# Redesigning an antibody against a Fromanvirus DUF7435 protein

The target was a DUF7435 domain-containing protein from Fromanvirus, and the sequence used may represent just one domain of it. The site combined a stretch of β-strands with neighbouring loops, offering aromatic, aliphatic and charged side chains.

Target sequence: MSAMSRIATTLELDWHEQEDGYYHRSGKWALVWPQVGEDLGLFFNPTRAENGWIFQRRTDLISAVDYVERIER

The binder was an antibody Fv, with VH and VL each numbered sequentially along the chain.

Starting design: VH: EVQLVESGGGVVQPGRSLRLSCAASGFTFSDYNMHWVRQAPGKGLEWVAVIFNSGRFKYYADSVKGRFTISRDNSKSTLYLQMNNLRAEDTAVYYCARSHHPNRWDPRSLGSGLAYWGQGTLVTVSS VL: QSVLTQPPSVSAAPGQKVTISCSGSSSITDDDAISWYQQLPGTAPKLLIYDNDERPSGIPDRFSGSKSGTSATLGITGLQTGDEADYYCGTWDSSRQAGVFGGGTKLTVL

The predicted pose of the binder on its target:
């Protein structure tokens, strides 16, 4: 299975799309896309608090999904 | 032309609440992160809060955490600041400001610049 | 104490060059960009420099910015009396998850 095929399957199963990015089913990760540009922002919320989102890094989709999948496994 | 117009300032007693509004026009409001910045009389600029374009991500200065709430209504192109439990040190002119770049998820958007500012609204907290 | 430190004042004669420093504390990273603002008396601040060294449309090229590590510099050449103002640097403090401004620098053109 190619990396893109595995990523697409993981996104469908473990993430849900909102108007500003993908949110992990754990409630602890968000991948926020800009309206302009290519890079995604990875955010972590260890407590699931409303104001608990902590910017982690600029990233691409594949790298971010692989990273979060490893952590959330 | 981009316009930002603050309102809701006034004189209030310590411990009371006040809600500021910022009416935006001349741009697609929902594309931009929005900020509040304040300036006490004779003092420098103090960053207060930012809300991302989606309204989901909010960040606050330590001096206002737990007392102030930033919010937005994209359908009305309006930014809000709810200020609870006001103190004398909250006395300032409050500016709303728009980021330079649209739709920047990066909280480092303050380094990317606040390109447009309103005229400010004065809040005075005194007994 | 302050995350961003600026000198409280600087001065120079018309036509000369001045620099204004903005020194970040250890909590500011190399990746955190700096912006600069001019505030004329009685007015809202105006963006001069963003992303360390970029000028918005309408800002003349006699205003310049640079950043090295956690320290930044605003340069103004060909000083004019209309440049008398307060100048602020601003950035993001990742450790506090908050924006921050320097304390401001008053420029006097003598």
């Amino acid at each position: 299975m190619s990396a893109m095929s595995r990523i697409a399957t993981t996104l469908e199963l473990d993430w849900h799309e909102q108007e500003d990015g993908y949110y992990h089913r754990s409630g602890k990760w968000a991948l926020v896309w800009p309206q302009v540009g290519e890079d995604l922002g990875l955010f972590f919320n260890p407590t699931r608090a409303e104001n608990g989102w902590i910017f982690q890094r600029r990233t691409d989709l594949i790298s971010a999904v692989d990273y979060v999948e490893r952590i959330e496994r | 032309e981009v316009q930002l117009v603050e309102s809701g300032g006034g004189v209030v007693q310590p411990g009371r609440s006040l809600r500021l509004s910022c009416a935006a026009s001349g741009f697609t409001f929902s594309d931009y992160n929005m900020h509040w910045v304040r300036q006490a009389p004779g003092k420098g600029l103090e960053w207060v809060a930012v809300i991302f374009n989606s309204g989901r991500f909010k960040y606050y200065a330590d001096s206002v955490k737990g007392r102030f709430t930033i919010s937005r209504d994209n359908s009305k192109s309006t930014l809000y600041l709810q200020m609870n439990n006001l103190r004398a040190e909250d006395t300032a002119v409050y500016y709303c400001a728009r980021s330079h770049h649209p739709n920047r998820w990066d909280p480092r958007s303050l380094g990317s610049g606040l390109a447009y500012w309103g005229q400010g609204t004065l809040v005075t907290v005194s007994s | 104490q302050s995350v961003l430190t600026q000198p409280p004042s600087v001065s120079a004669a018309p036509g000369q060059k001045v620099t204004i420093s903005c020194s970040g504390s250890s909590s500011i990273t190399d990746d955190d960009a700096i912006s600069w603002y001019q505030q004329l008396p009685g007015t809202a601040p105006k963006l001069l420099i963003y992303d360390n060294d970029e000028r918005p449309s309408g800002i003349p090229d006699r205003f310049s910015g640079s950043k090295s590590g956690t320290s930044a510099t605003l340069g103004i050449t060909g000083l004019q009396t209309g440049d008398e103002a307060d100048y602020y640097c601003g950035t993001w403090d990742s450790s506090r998850q908050a924006g921050v401004f320097g304390g401001g620098t008053k420029l006097t053109v003598l």

All structures and binding effects here were predicted from modelled interfaces, and none was measured. Each trial made one or more replacements in the parent, meaning the best design up to that point, and was compared with it.

## Trial 1: VH F57Y and Y59W

The CDR-H2 replacements F57Y and Y59W ranked worse than the starting design. VH Phe57 had rested against target Tyr23, Val32, Phe43 and Trp53, while VH Tyr59 hydrogen-bonded to the backbone of target Trp53. The variant could not be placed reliably. A hydroxyl added at 57 may have suited that hydrophobic patch poorly, and tryptophan at 59 may have missed the backbone bond, but the effects were not separable.

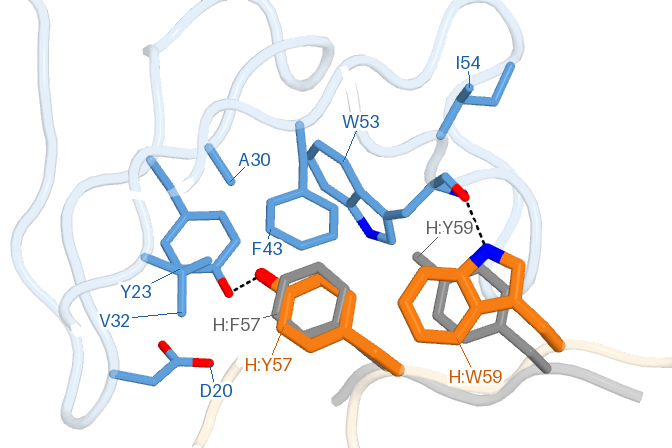
VH F57Y and Y59W near target Tyr23, Val32, Phe43 and Trp53, with old side chains gray, new ones orange and target residues blue. In every panel, a dashed line is a polar contact in that particular model; the text counts only contacts that most of the models share.

## Trial 2: VH F52G and F57N

With F52G and F57N, predicted affinity fell. Both VH phenylalanines had touched target Phe43, and without them no dependable binding arrangement emerged. Glycine has no side chain and asparagine is small and polar, so the pair probably left the target's hydrophobic patch poorly covered.

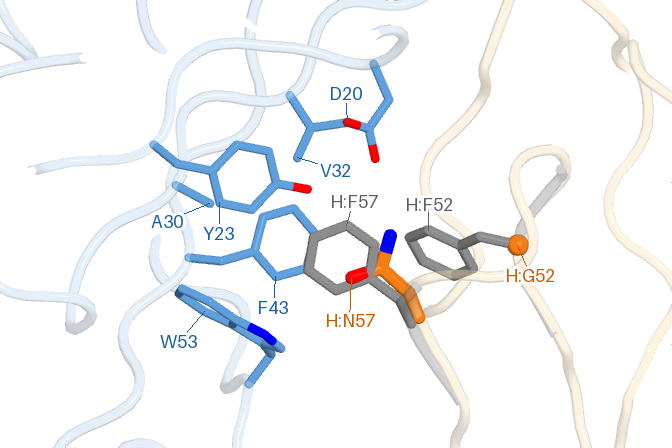
VH F52G and F57N, overlaid on the earlier design's pose, near target Tyr23, Val32, Phe43 and Trp53.

## Trial 3: VH F52L and Y59S

Combining F52L with Y59S reduced predicted binding. The variant's position was uncertain, so its contacts could not be read. Leucine kept VH position 52 hydrophobic but changed the shape facing target Phe43, while serine at 59 was probably too short to reach the target Trp53 backbone as tyrosine had.

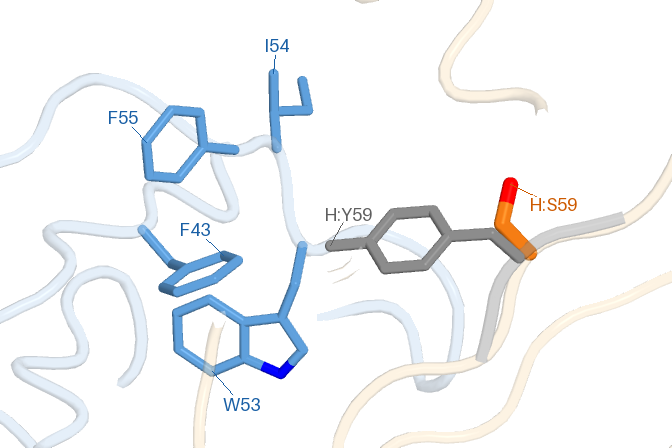
VH Y59S, overlaid on the earlier design's pose, near target Trp53, Ile54 and Phe55.

## Trial 4: VH D31L

D31L, in CDR-H1, was predicted to be tolerated, ranking about level with the parent. VH Asp31 had hydrogen-bonded to target Gln35, which leucine only grazed. Elsewhere, VH Asn103 gained a backbone-to-backbone bond with Gln35, and VH Arg56 lost its packing against target Tyr23. The aspartate's bond therefore seemed dispensable. The starting design remained the parent.

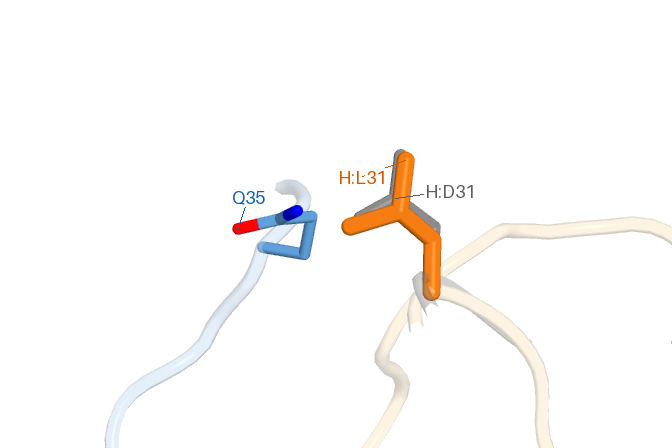
VH D31L beside target Gln35.

## Trial 5: VH D31L, N103Q and R104K

Predicted affinity rose when D31L was joined by N103Q and R104K in CDR-H3. VH Asn103 had simply lain against target Gln35. Gln103 kept that contact, hydrogen-bonded to the backbone of target Trp33 and Gln35, and paired its own backbone with that of Gln35. Its extra methylene plausibly brought the amide within reach of this loop.

VH Lys104 settled against target Val36, whereas arginine had made no lasting contact, and VH Leu31 now packed against Gln35. VH Asp106 also gained contact with target Phe55, while VH Trp105 lost target Val32. Since D31L alone had been neutral, the CDR-H3 pair probably mattered, though their shares were unknown. All three replacements were carried forward.

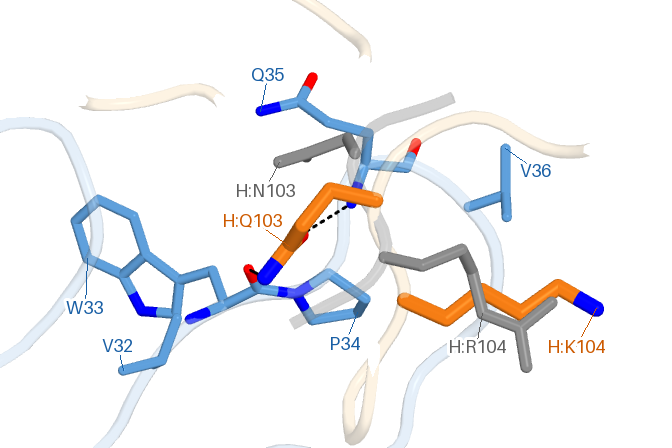
VH N103Q and R104K beside target residues Val32 through Val36.

## Trial 6: VH L31N and Y59L

L31N with Y59L was predicted to be severely damaging, and the complex could not be modelled with confidence. VH Leu31 had contacted target Gln35, but that position had already accepted either aspartate or leucine. Suspicion thus fell more on VH position 59, where leucine had no hydroxyl to offer the target Trp53 backbone.

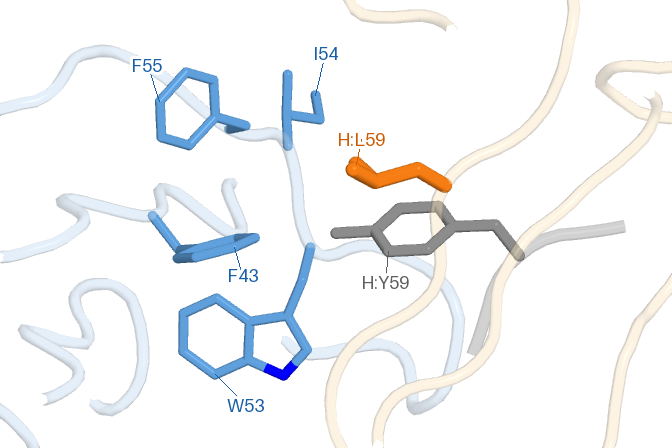
VH Y59L near target Trp53, Ile54 and Phe55.

## Trial 7: VH S54Y and VL S94I

VH S54Y together with VL S94I ranked better. VH Ser54 had touched and hydrogen-bonded to target Asp20. Tyrosine gave up that bond but lay across both target Glu19 and Asp20, perhaps gaining more by covering the loop. In CDR-L3, Ile94 brushed target Phe55, where serine had had no steady partner. VH Arg56 also switched its hydrogen bond from target Gln18 to Tyr23. Both replacements entered the parent, with the credit undivided.

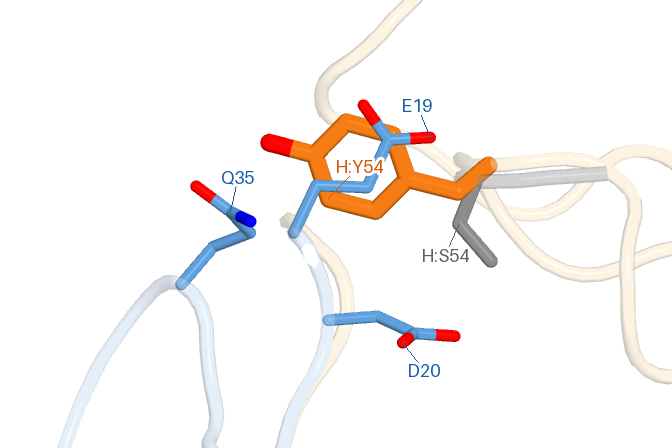
VH S54Y beside target Glu19 and Asp20.

## Trial 8: VH Y54Q, D106N and R108G

The combination of Y54Q, D106N and R108G lowered predicted affinity. VH Gln54 reached target Asp20 but no longer Glu19. In CDR-H3, Asn106 only skimmed target Phe55, against which aspartate had packed, and Gly108 lost arginine's faint touch on the same ring. VL Gln97 gained packing against Phe55, but this apparently did not offset the thinner coverage elsewhere.

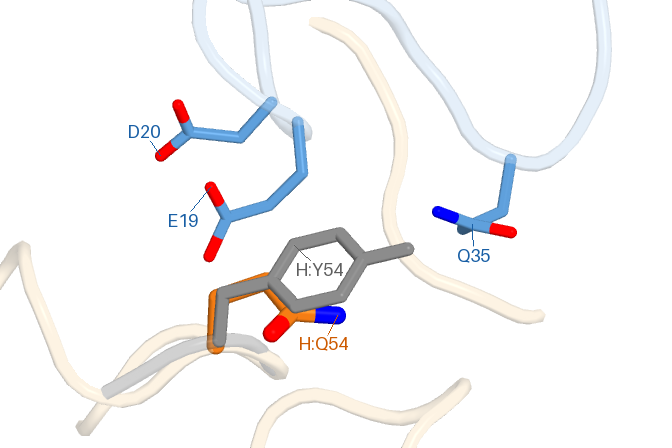
VH Y54Q beside target Glu19 and Asp20.

## Trial 9: VH L31D, Y54S and P107T

Predicted binding was sharply reduced by L31D, Y54S and P107T, and no trustworthy pose was found. The first two restored starting residues opposite target Gln35 and the Glu19–Asp20 loop, both compatible with a modelled complex before. That made P107T a likely contributor. VH Pro107 had sat against target Phe55, and its ring may also have held CDR-H3 in shape.

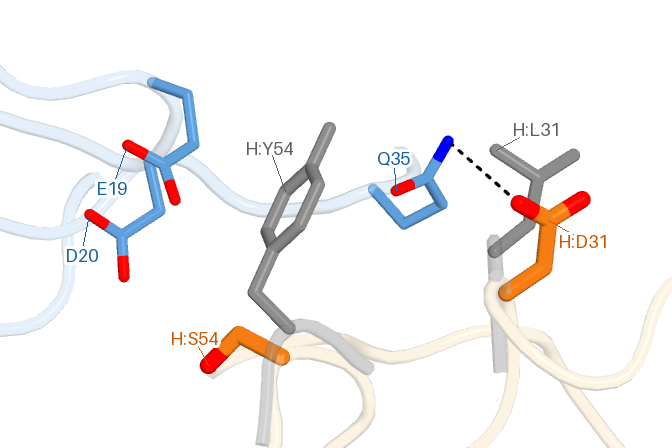
VH L31D and Y54S near target Glu19, Asp20 and Gln35.

## Trial 10: VH L31S, Y54F and F57L

The variant carrying L31S, Y54F and F57L ranked worse. VH Ser31 still met target Gln35, and VH Phe54 still covered target Glu19 and Asp20. VH Leu57 kept target Val32, Phe43 and Trp53 but did not reach Tyr23.

Other contacts shifted too. VH Phe52 lost target Phe43, VL Gln97 lost its bond to the target Phe55 backbone, VH Arg56 moved its hydrogen bond from target Tyr23 to Gln18, and VH Lys58 gained packing against target Glu50. The smaller leucine may have unsettled the fit, although it was not tested alone.

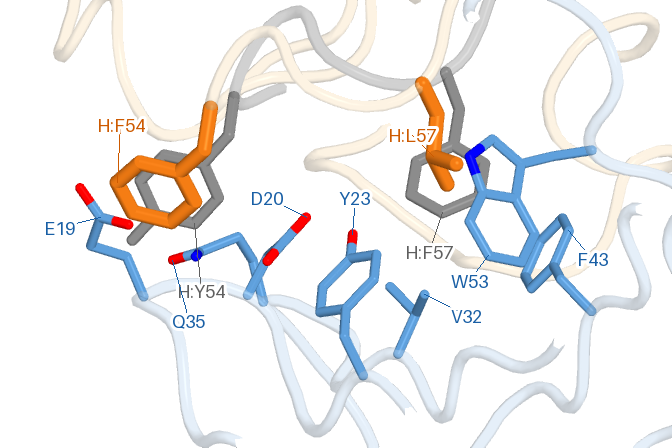
VH Y54F and F57L near target Glu19, Asp20, Tyr23, Val32, Phe43 and Trp53.

## Trial 11: VH F52L, N53S and R56S

Predicted affinity fell steeply with F52L, N53S and R56S, leaving the binder's placement unresolved. VH Arg56 had formed a salt bridge with target Asp20 and had both packed against and hydrogen-bonded to target Tyr23. Serine had neither the charge nor the length for that role. VH Asn53 had scarcely met target Gln35, but the altered side chain at 52, facing target Phe43, could also have contributed.

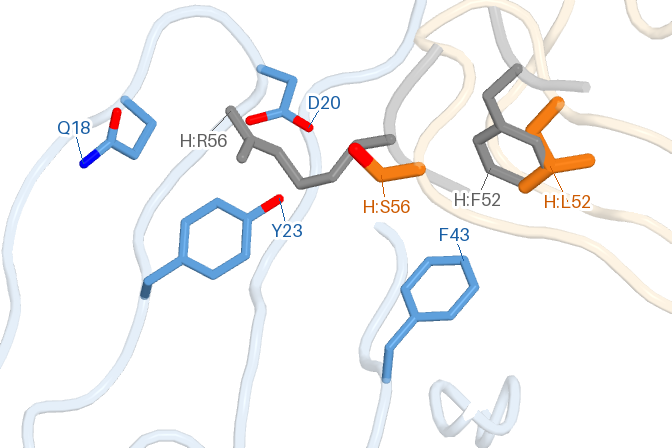
VH F52L and R56S near target Gln18, Asp20, Tyr23 and Phe43.

## Trial 12: VH F57G

On its own, F57G was predicted to be highly damaging. It removed the ring that had contacted target Tyr23, Val32, Phe43 and Trp53, and no credible pose remained. This isolated what the earlier combinations had only suggested: VH Phe57 appeared to be an anchor on the hydrophobic patch, though glycine's flexibility may have added to the loss.

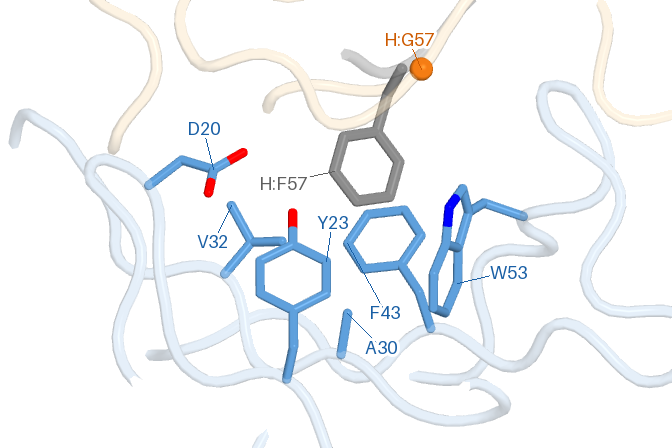
VH F57G, overlaid on the earlier design's pose, near target Tyr23, Val32, Phe43 and Trp53.

## Trial 13: VL Q97E

Q97E, in CDR-L3, reduced predicted binding. VL Glu97 still lay against target Ile54 but lost glutamine's hydrogen bond to the target Phe55 backbone. The two side chains are nearly the same shape, yet only the amide can donate a hydrogen bond to a backbone carbonyl. Losing that donor and adding a charge was the likely cost.

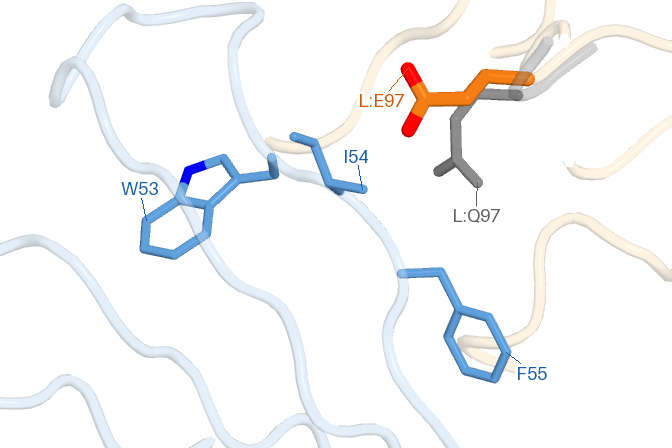
VL Q97E beside target Trp53, Ile54 and Phe55.

## Trial 14: VH F52M and R108N

F52M paired with R108N was predicted to be advantageous. VH Met52 preserved the contact with target Phe43, VH Asn108 gave up arginine's marginal contact with target Phe55, and VL Gln97 gained packing against Phe55. Flexible, unbranched methionine may have fitted where leucine could not, although leucine had only been tried alongside other changes. Removing the arginine could equally have helped. Both replacements were kept.

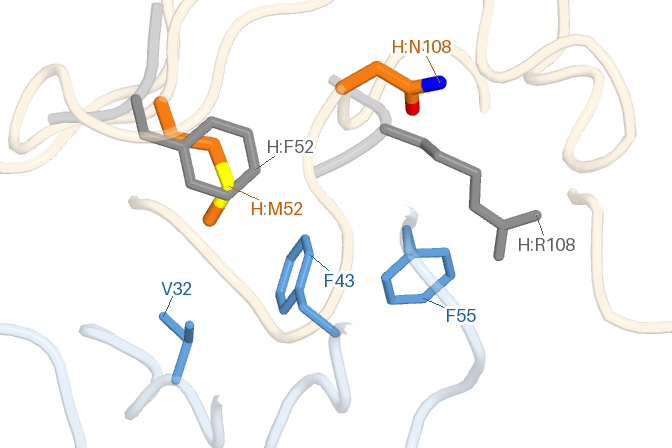
VH F52M and R108N with target Val32, Phe43 and Phe55.

## Trial 15: VH Q103F and VL I94R

VH Q103F with VL I94R ranked far worse and yielded no convincing complex. Phenylalanine could not reproduce the side-chain bond from VH Gln103 to the target Trp33 backbone. Arginine placed a charge where VL Ile94, in this parent, had packed against target Phe55. Either mismatch could have been responsible.

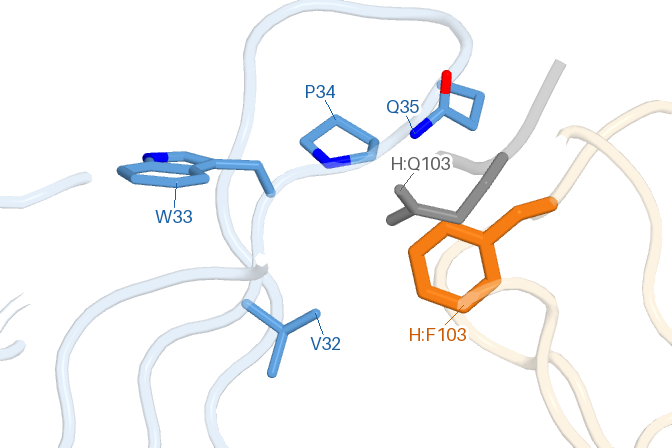
VH Q103F beside target Val32, Trp33, Pro34 and Gln35.

## Trial 16: VH N53Y

The single CDR-H2 replacement N53Y caused a large fall in predicted affinity. VH Asn53 had made only glancing contact with target Gln35, and the variant had no reliable pose, so contacts did not explain the result. Tyrosine may have crowded the interface or distorted CDR-H2.

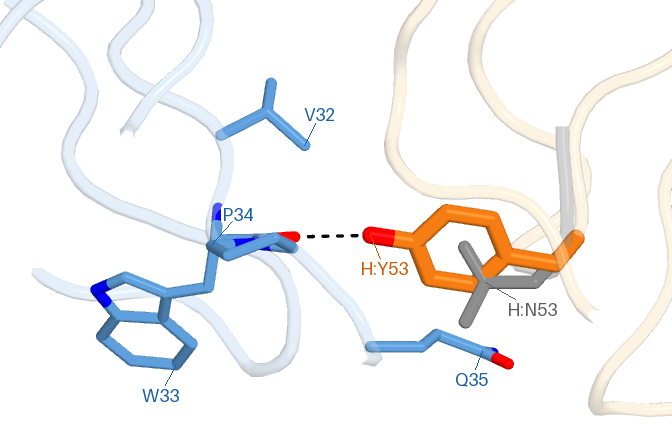
VH N53Y near target Val32, Trp33, Pro34 and Gln35.

## Trial 17: VH Q103F and VL W92F

Predicted binding was greatly reduced by VH Q103F with VL W92F. VH Phe103 packed against target Pro34 and Gln35 and formed backbone-to-backbone bonds with Gln35 and Val36, but the bond to the Trp33 backbone was gone. VL Phe92 lost tryptophan's slight contact with target Phe55.

VH Trp105 gained contacts with target Val32 and Pro34, while VH Tyr59, Asp106 and Pro107 lost packing against target Trp53, Phe55 and Phe43, respectively. New contacts along the loop seemed to come at the expense of the aromatic surface.

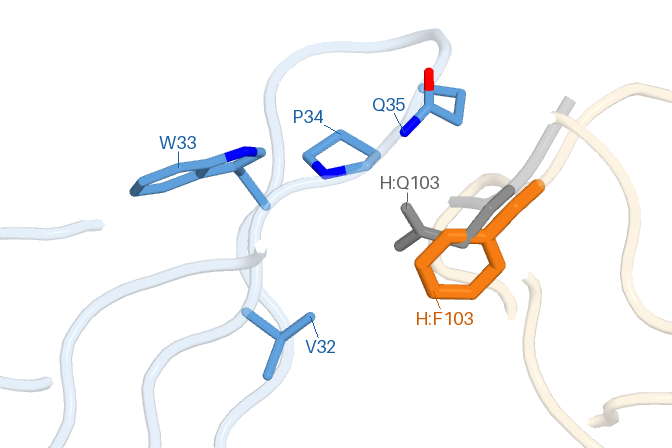
VH Q103F with target Val32, Trp33, Pro34 and Gln35.

## Trial 18: VH N108G

N108G improved predicted binding. Neither asparagine nor glycine at this CDR-H3 position made lasting contact with the target, so contacts offered no explanation. Glycine may have let the loop adopt a more comfortable conformation. Its presence in the lower-ranked variant of trial 8 showed how companion changes can obscure a replacement's value. N108G was retained.

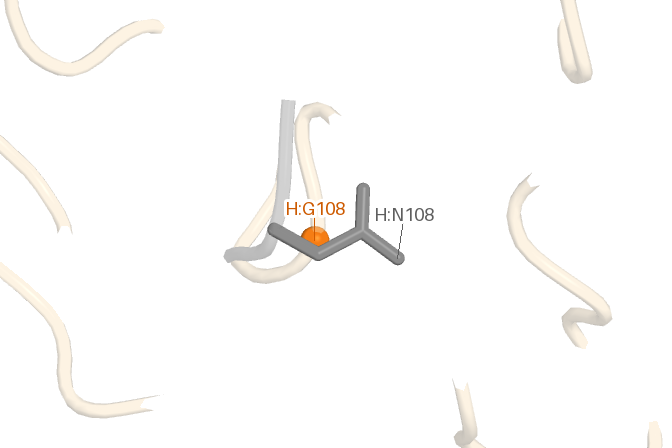
VH N108G, with no target residue near enough to be drawn.

## The final design

The best design overall came from trial 18. It carried VH D31L, F52M, S54Y, N103Q, R104K and R108G, plus VL S94I. It ranked far better than the start, and its interface was predicted with confidence.

Final design: VH: EVQLVESGGGVVQPGRSLRLSCAASGFTFSLYNMHWVRQAPGKGLEWVAVIMNYGRFKYYADSVKGRFTISRDNSKSTLYLQMNNLRAEDTAVYYCARSHHPQKWDPGSLGSGLAYWGQGTLVTVSS VL: QSVLTQPPSVSAAPGQKVTISCSGSSSITDDDAISWYQQLPGTAPKLLIYDNDERPSGIPDRFSGSKSGTSATLGITGLQTGDEADYYCGTWDISRQAGVFGGGTKLTVL

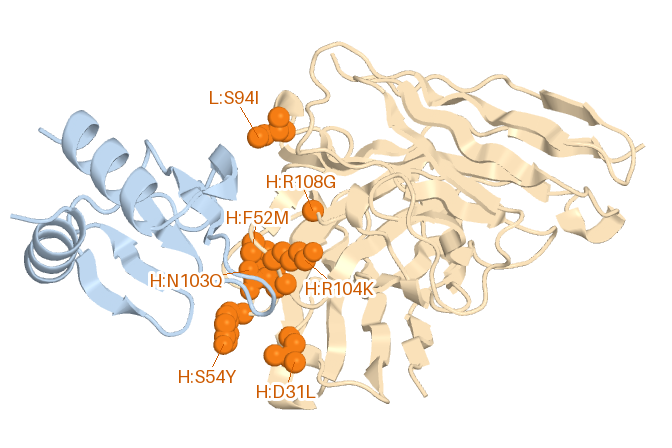
The whole final complex, with the target pale blue, the binder pale orange and side chains that differ from the start as orange spheres.

## What this target wants from a binder

The predictions favored hydrophobic coverage of target Val32, Phe43 and Trp53, with phenylalanine at VH 57 and methionine or phenylalanine at VH 52. Target Phe55 gathered VH Trp105, Asp106 and Pro107 and VL Ile94 and Gln97 around it. Trp105 also reached target Asp39, Leu40 and Arg58, but was never replaced, so its importance was inferred only from contacts.

Around that core, the favored designs offered hydrogen-bonding side chains to the target's backbone: VH Tyr59 to Trp53, VH Gln103 to Trp33 and Gln35, and VL Gln97 to Phe55. They met the target's acidic Glu19–Asp20 loop with a broad ring at VH 54 and a long positive side chain at VH 56, and its Val36 with VH Lys104. VH 31 appeared permissive, and glycine was preferred to asparagine at VH 108.

The clearest predicted liabilities, each tested alone, were removing the ring at VH 57, placing bulky tyrosine at VH 53 and exchanging the amide at VL 97 for an acid. On weaker evidence from combined replacements, the predictions also argued against giving up VH Arg56, Tyr59, Gln103 or Pro107.